# Nanobody variants against a Holliday junction resolvase

Target, the Holliday junction resolvase from Nitrososphaerota: MSYAKGRRFEWRVKDLLEARGWIVVRAARSKPVDLVAMKGGRILLIECKYDSSISKDRRRLLLELAEGAGAKPVLAKKRRYERGVKLIDLRDGGELSLEEL

Starting nanobody, numbered sequentially along its chain: ELQLVESGGGLVQAGGSLTVSCAASGFTSGYNLMHWSRQAPGKERELVATILSNGAIFYADTVKGRFTISRDNAKNTLYLQMNSLKPEDTAMYYCARTNLGPGGRTYWGQGTQVTVSG

In silico complex, binder last:
């Protein structure tokens, strides 16, 4: 089980967003929301997946929470041996650029 | 029963101030955010101000510097102090709480109307 790798990935995503000026809150025990990121009137609710996929039920819950919170539901994913982090807007499946957030 | 009840809306002159309140009942502590959102006729609801359970606060750019979100945990009440009001601030203001832990969901109040004339 790559539990420790998943937690390190959450910290990496947090660091990447903070480098871009986001205020990021990490809640280690919270599911489905791993991170809350805030900048310029925007809120992201983020689920992080390292070398795994988001379940349909978790995706639906994240969408519902984001709608209620006025936030964007984001999947942050990375596969083993791939460089970089992929950010996906779960409402439309579109990829989000860290530079353009 | 879990409830959010807004109050304090009304008619105010442009440039004036108003505070709206949201009384929360039945909620336990936990990982959550509370926010004020607003909706003007014919427009989509927009986020105004947010406070996380750890105390982090965030404002929409359109209200930054004019509005202040706060809470009184002893009274389970969320506040939005609105200063330098403009006609564009006219809207129904909603309090909401999103529980972010297991079994989480969003709870909404009924709204309180704020109307800015002039």
């Amino acid at each position: 089980m790559s539990y420790a790798k998943g937690r390190r990935f959450e910290w990496r995503v947090k660091d990447l967003l903070e480098a871009r000026g986001w205020i990021v809150v990490r809640a280690a025990r919270s599911k489905p929301v791993d991170l809350v990121a805030m900048k310029g009137g925007r809120i992201l609710l983020i689920e992080c997946k390292y070398d795994s996929s988001i379940s349909k039920d978790r995706r639906r819950l994240l969408l519902e929470l984001a709608e209620g919170a006025g936030a964007k539901p984001v999947l942050a994913k990375k596969r083993r041996y791939e460089r970089g982090v992929k950010l996906i807007d779960l409402r439309d499946g579109g990829e989000l650029s860290l530079e353009e957030l | 029963e879990l409830q959010l009840v807004e109050s304090g809306g009304g008619l105010v002159q442009a440039g004036g101030s108003l505070t709206v309140s949201c009384a929360a009942s039945g909620f336990t502590s936990g990982y959550n955010l509370m926010h004020w959102s607003r909706q003007a006729p014919g427009k989509e609801r927009e986020l105004v101000a947010t406070i996380l359970s750890n105390g982090a606060i965030f404002y929409a750019d359109t209200v930054k510097g004019r509005f202040t979100i706060s809470r009184d945990n002893a009274k389970n009440t969320l506040y939005l102090q609105m200063n330098s009001l403009k006609p564009e601030d006219t809207a129904m203001y909603y309090c909401a709480r999103t529980n972010l832990g297991p079994g989480g969901r969003t709870y909404w109040g009924q709204g309180t109307q704020v109307t800015v004339s002039g």

All structures and effects on binding described here were predicted by computation, and none was measured.

## Step 1: T98I

The replacement T98I, in the nanobody's CDR3, was predicted to weaken binding. T98 had rested against L65 and A69 on a target helix. Isoleucine is larger and lacks the hydroxyl, so crowding was one possibility, but the variant could not be placed reliably enough to tell. The starting design was kept.

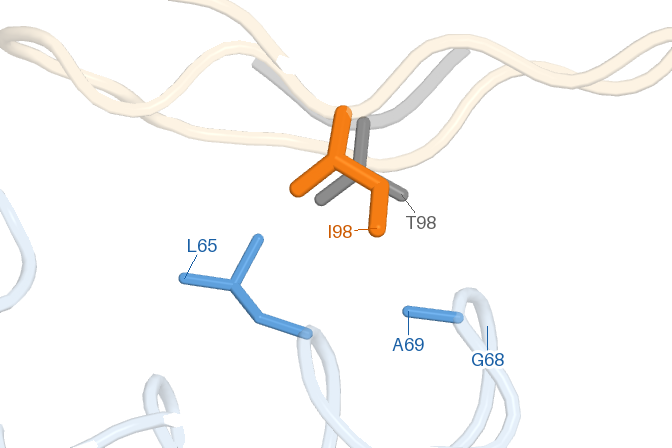
T98I beside target L65, G68 and A69, with the old side chain in gray, the new one in orange and the target's residues in blue. In every panel, a dashed line is a polar contact in that particular model; the discussion ignores those that don't recur across predictions.

## Step 2: F58N

F58N, in CDR2, brought a large predicted gain. The phenylalanine had leaned on target M38. Asparagine kept that contact, reached target K39 and formed a hydrogen bond to the backbone of target G40. A small polar amide probably suited this loop because it could pair with exposed backbone, which a phenyl ring cannot do. This variant became the best design so far.

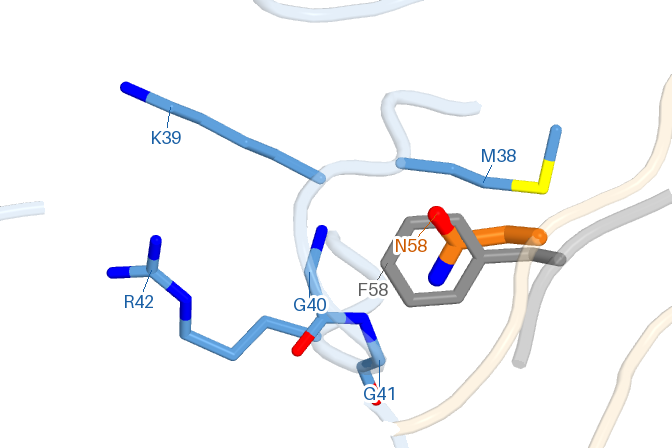
F58N with target M38, K39, G40, G41 and R42.

## Step 3: T98K

With T98K, the nanobody was far less likely to bind, by the model. In the best design so far, T98 touched target A69, whereas the lysine variant had no dependable position on the target. A long, charged side chain plausibly fitted poorly against this nonpolar helix face. Threonine stayed.

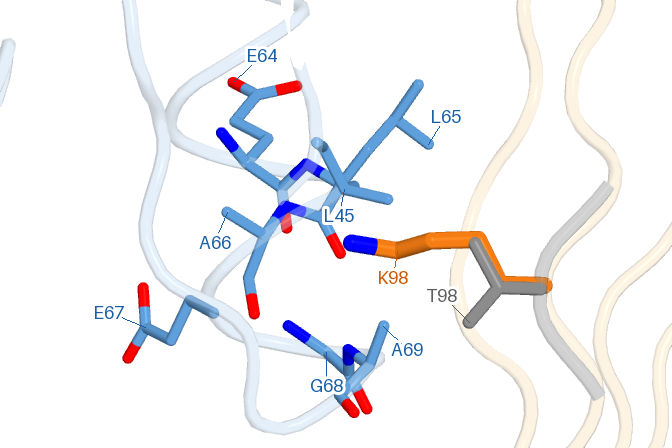
T98K, laid onto the earlier design's pose, near target L45 and E64 through A69.

## Step 4: N58I+Y59L

The CDR2 pair N58I+Y59L was predicted to bind worse and was dropped. I58 lay against target M38, K39 and G41, but its hydrocarbon side chain could not reproduce the hydrogen bond to G40. Y59 had shared a backbone hydrogen bond with target G41, which L59 only grazed. Elsewhere, nanobody Y31 gained target V36, and nanobody L47 lost target I43. The missing hydrogen bonds were a likely cost, though the effects of the two replacements could not be separated.

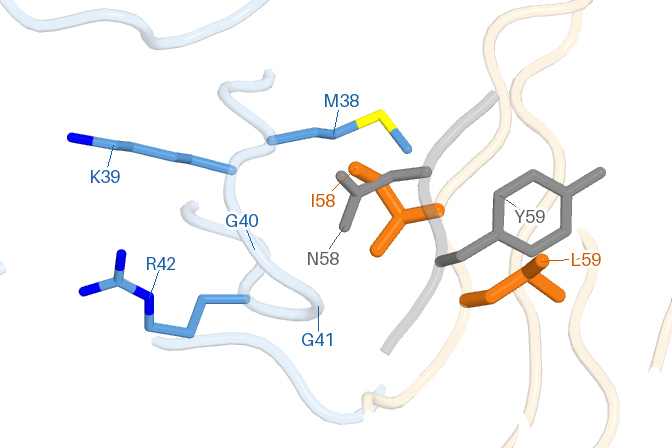
N58I+Y59L beside the target stretch from M38 to R42.

## Step 5: I57T+N58F

A large predicted loss followed I57T+N58F. Nanobody I57 had brushed target I23 and M38, while T57 made no lasting contact. F58 sat against target M38 and G41 without the hydrogen bond to G40. The backbone bond between nanobody Y59 and target G41 also disappeared, as did the contacts of nanobody Y31 and L100 with target S30 and L45, respectively. Step 2 suggested that giving up asparagine could explain much of this. Neither replacement was kept.

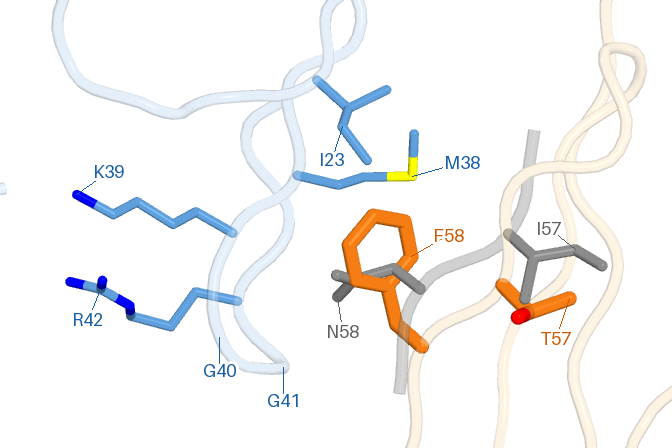
I57T+N58F with target I23 and M38 through R42.

## Step 6: L52F+N58F

L52F+N58F was predicted to weaken binding greatly. L52, in CDR2, had nestled against V25, V36 and M38, a hydrophobic patch on the target's strands. The variant's placement was too uncertain to assign contacts to either phenylalanine. A rigid ring may have fitted the patch less well, but removing N58 and its hydrogen bond could have been enough alone. The step 2 design remained the best design so far.

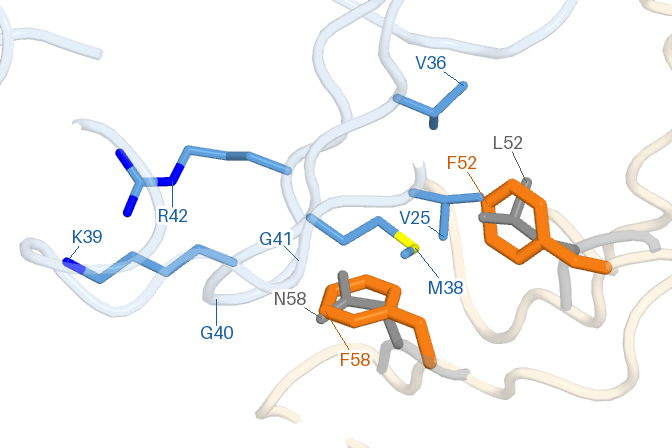
L52F+N58F near target V25, V36 and M38 through R42.

## Step 7: R105W

By the model, R105W made the nanobody less likely to bind. The CDR3 arginine had only skimmed target L65, and tryptophan did the same despite its broad aromatic surface. The contacts did not explain the difference, and arginine was retained.

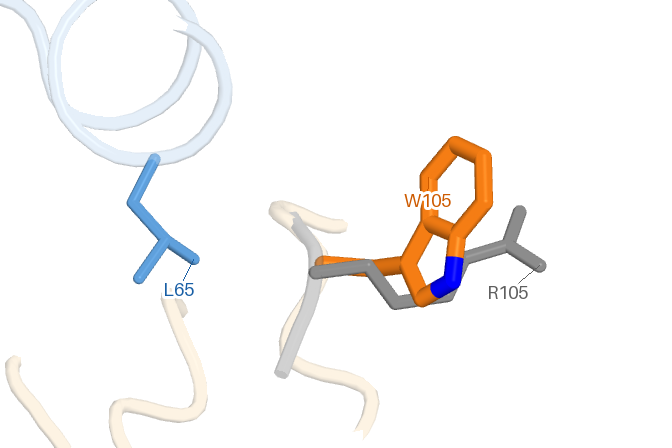
R105W next to target L65.

## Step 8: G104I+T106Q

Together, G104I+T106Q in CDR3 gave a predicted loss. G104 had made faint contact with target L61 and L65, while isoleucine pressed against both and against P32. Q106 kept the threonine's contact with target G68 and added hydrogen bonds to the backbone of E64 and G68. However, nanobody L100 lost target L45. That loss, or the strain of replacing a flexible glycine, may have outweighed the new contacts. The pair was set aside.

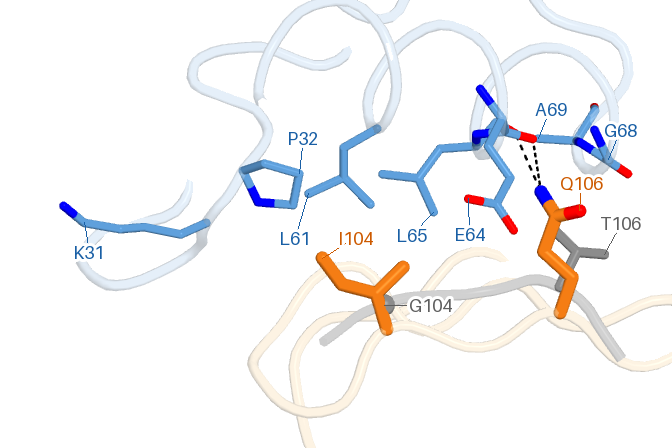
G104I+T106Q among target P32, L61, E64, L65 and G68.

## Step 9: Y59W+T98V

Y59W+T98V was predicted to strengthen binding, and both replacements were carried forward. Where T98 had touched only target A69, valine met L65, G68 and A69. W59 preserved the backbone hydrogen bond with target G41, and nanobody N58 shifted its contact from target K39 to G41. Valine has nearly the shape of threonine, with a methyl in place of the hydroxyl, so it probably matched the nonpolar helix face without crowding it. Its contribution was not isolated from that of W59.

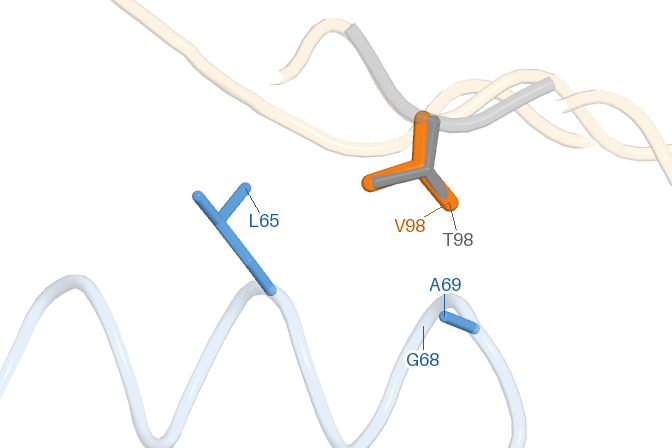
T98V against target L65, G68 and A69.

## Step 10: P102L

P102L left predicted binding essentially unchanged. The CDR3 proline had lightly touched target K31 and P32, and leucine formed a backbone-to-backbone hydrogen bond with K31. Such a bond at the rim of an interface may do little more than replace one with water. The step 9 design stayed the best design so far.

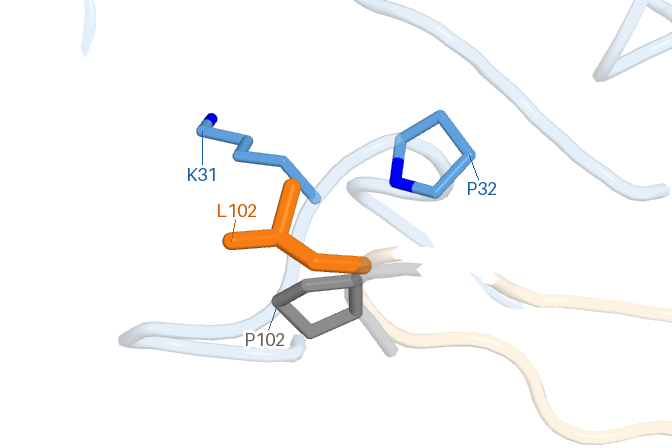
P102L beside target K31 and P32.

## Step 11: Y31F+W59T

The variant with Y31F+W59T was more likely to bind, by the model, and became the best design so far. In CDR1, Y31 had contacted target A27 and V36, and phenylalanine added V25. A ring without the hydroxyl may have settled more easily on this hydrophobic patch. T59 made the same backbone hydrogen bond to target G41 as tryptophan had, so that bond did not need a large side chain. Either replacement, or both, could have supplied the gain.

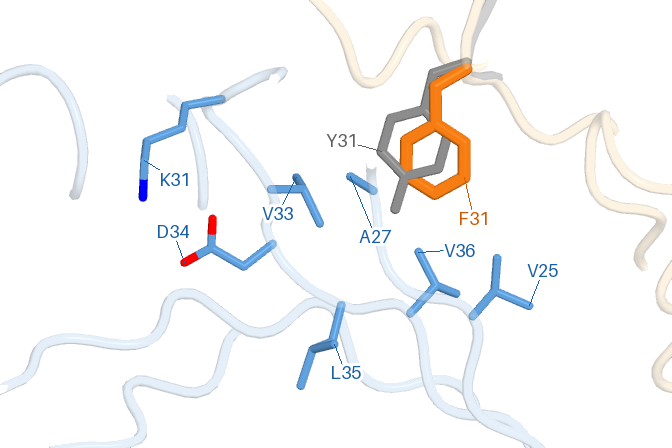
Y31F with target V25, A27, V36 and nearby residues.

## Step 12: P102E

P102E was predicted to bind about as well as the best design so far and was not adopted. Proline and glutamate each made only glancing contact with target K31. Despite the opposite charges, no salt bridge appeared between the glutamate and that lysine, consistent with a peripheral, tolerant position.

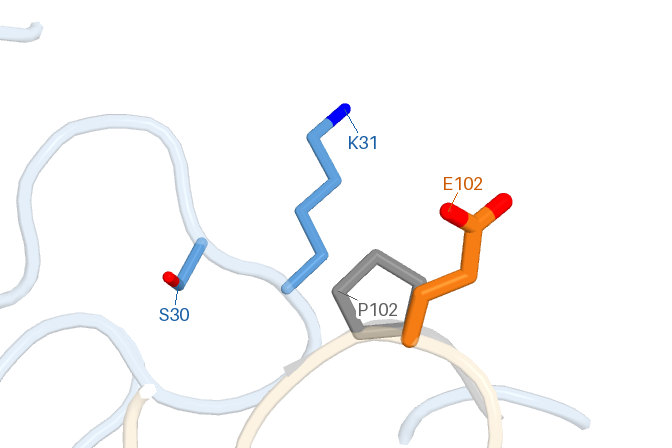
P102E near target S30 and K31.

## Step 13: N58F+V98T

N58F+V98T, which restored two starting residues, produced a large predicted loss. N58 had by now been hydrogen-bonded to the backbone of target G41, whereas F58 rested on target I23, M38 and K39 with no such bond. T98 kept target L65 and A69 but lost G68. Nanobody L33 also left target A69, and the hydrogen bonds from nanobody H35 and T59 to target G68 and G41, respectively, were gone. The hold on both loop and helix appeared to loosen, and N58 and V98 were retained.

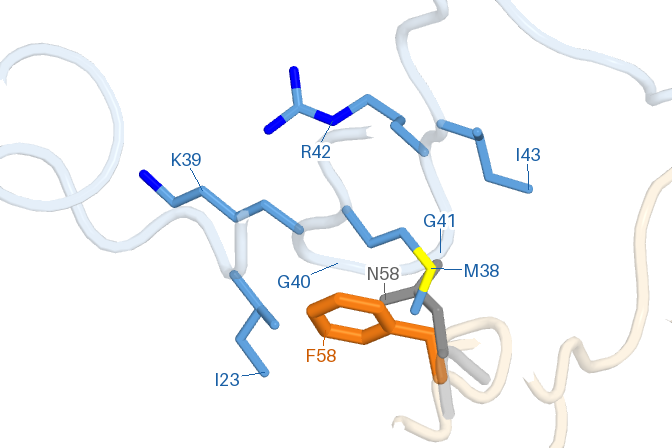
N58F with target I23 and M38 through I43.

## Step 14: L52N+T59R

With L52N+T59R, the nanobody was predicted to bind far worse. Leucine had covered target V25, V36 and M38, but asparagine scarcely reached V25 and M38. R59 maintained the backbone bond with target G41. Further away, nanobody L33, V98 and L100 lost target A69, G68 and L45, respectively. A polar amide on the hydrophobic patch seemed the likelier cause, although a cost from arginine was not excluded. Both replacements were discarded.

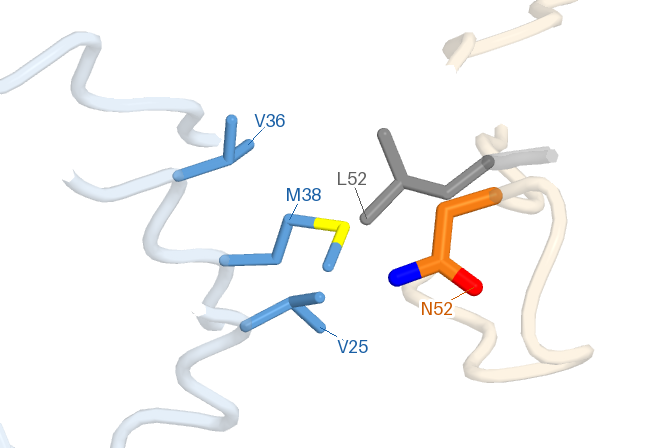
L52N facing target V25, V36 and M38.

## Step 15: V98Y

V98Y was predicted to weaken binding sharply. Tyrosine still contacted target L65 and A69 and formed a hydrogen bond to the L65 backbone, but it lost valine's contact with G68. Nanobody L33 and H35 came away from target A69, and H35 lost its bond to target G68. In CDR2, T50 gained target M38, while N58 gained target K39 and a bond to the G40 backbone. The bulky ring probably shifted the nanobody, separating CDR1 from the helix. Valine was kept.

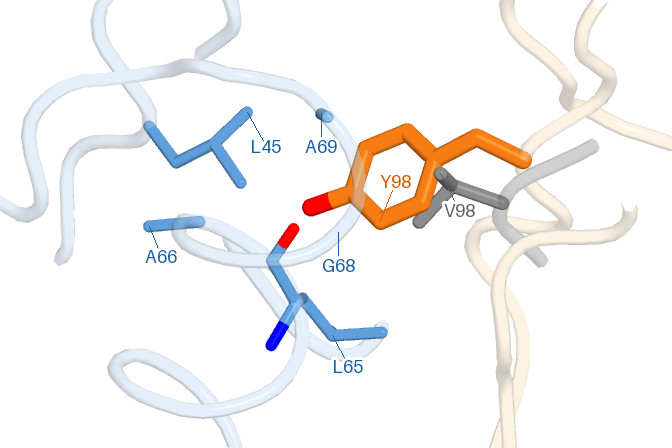
V98Y among target L45, L65, A66, G68 and A69.

## Step 16: V98L

V98L led to a predicted loss and was not carried forward. Like valine, leucine touched target L65, G68 and A69, but nanobody L100 lost target L45. Even a modestly longer side chain may have displaced the neighbouring part of CDR3. Limited room at position 98 would also fit the results for isoleucine, lysine and tyrosine.

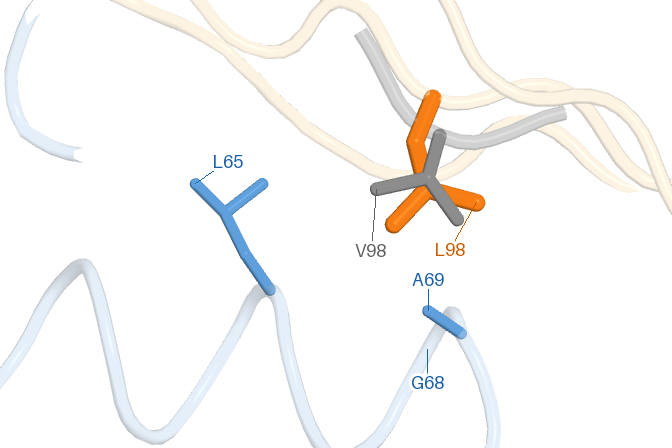
V98L beside target L65, G68 and A69.

## Step 17: L33Y

L33Y, in CDR1, made binding far less likely, by the model. Leucine had rested on target A69. Tyrosine instead reached target I43 and formed a hydrogen bond to the A69 backbone, while nanobody L47, T50 and N58 gained target G41, M38 and K39, respectively. However, nanobody H35 lost its bond to target G68 and its contact with A69, and nanobody N54 lost target V25. The larger ring apparently made room for itself at the expense of existing contacts. Leucine stayed.

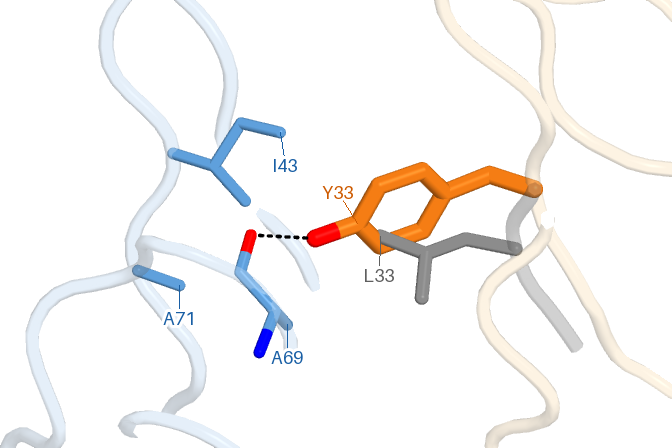
L33Y with target I43, A69 and A71.

## The best design overall

The step 11 design ranked highest, differing from the start by Y31F+F58N+Y59T+T98V. It was predicted to bind far better than the starting nanobody, and its interface was modelled with confidence.

Final sequence: ELQLVESGGGLVQAGGSLTVSCAASGFTSGFNLMHWSRQAPGKERELVATILSNGAINTADTVKGRFTISRDNAKNTLYLQMNSLKPEDTAMYYCARVNLGPGGRTYWGQGTQVTVSG

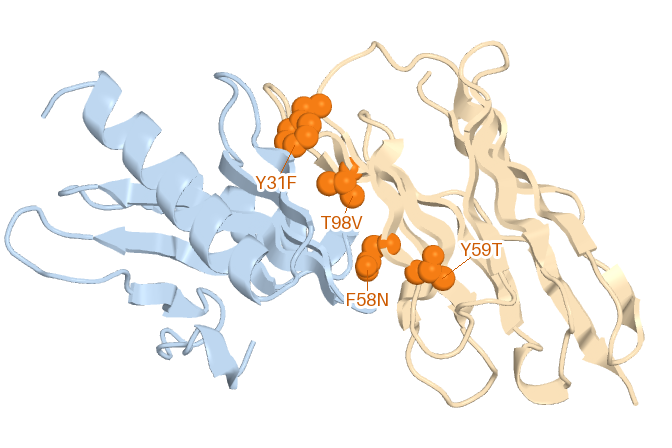
The whole final complex, with the target in pale blue, the nanobody in pale orange and the side chains that differ from the start as orange spheres.

## What this target wants from a binder

On the target's patch of V25, A27, V36 and M38, the predictions favored hydrophobic side chains, namely nanobody F31 and L52. At the target's G40 and G41 loop, they favored a small polar residue able to bond to backbone, with N58 giving the clearest gain from a single replacement. Nanobody position 59 bonded through its own backbone and did so with varied side chains.

Against target L65, G68 and A69, the predictions favored a compact, nonpolar V98, supported by nanobody L33 and the hydrogen bond from H35. Nanobody L100 on target L45 also seemed worth preserving, while position 102 was indifferent to the replacements tried.

The predictions argued against anything larger than valine at nanobody position 98, tyrosine at 33, phenylalanine at 58 and, less certainly, a polar residue at 52. Added contacts and hydrogen bonds brought no predicted benefit when they came at the expense of those made by H35 or L100.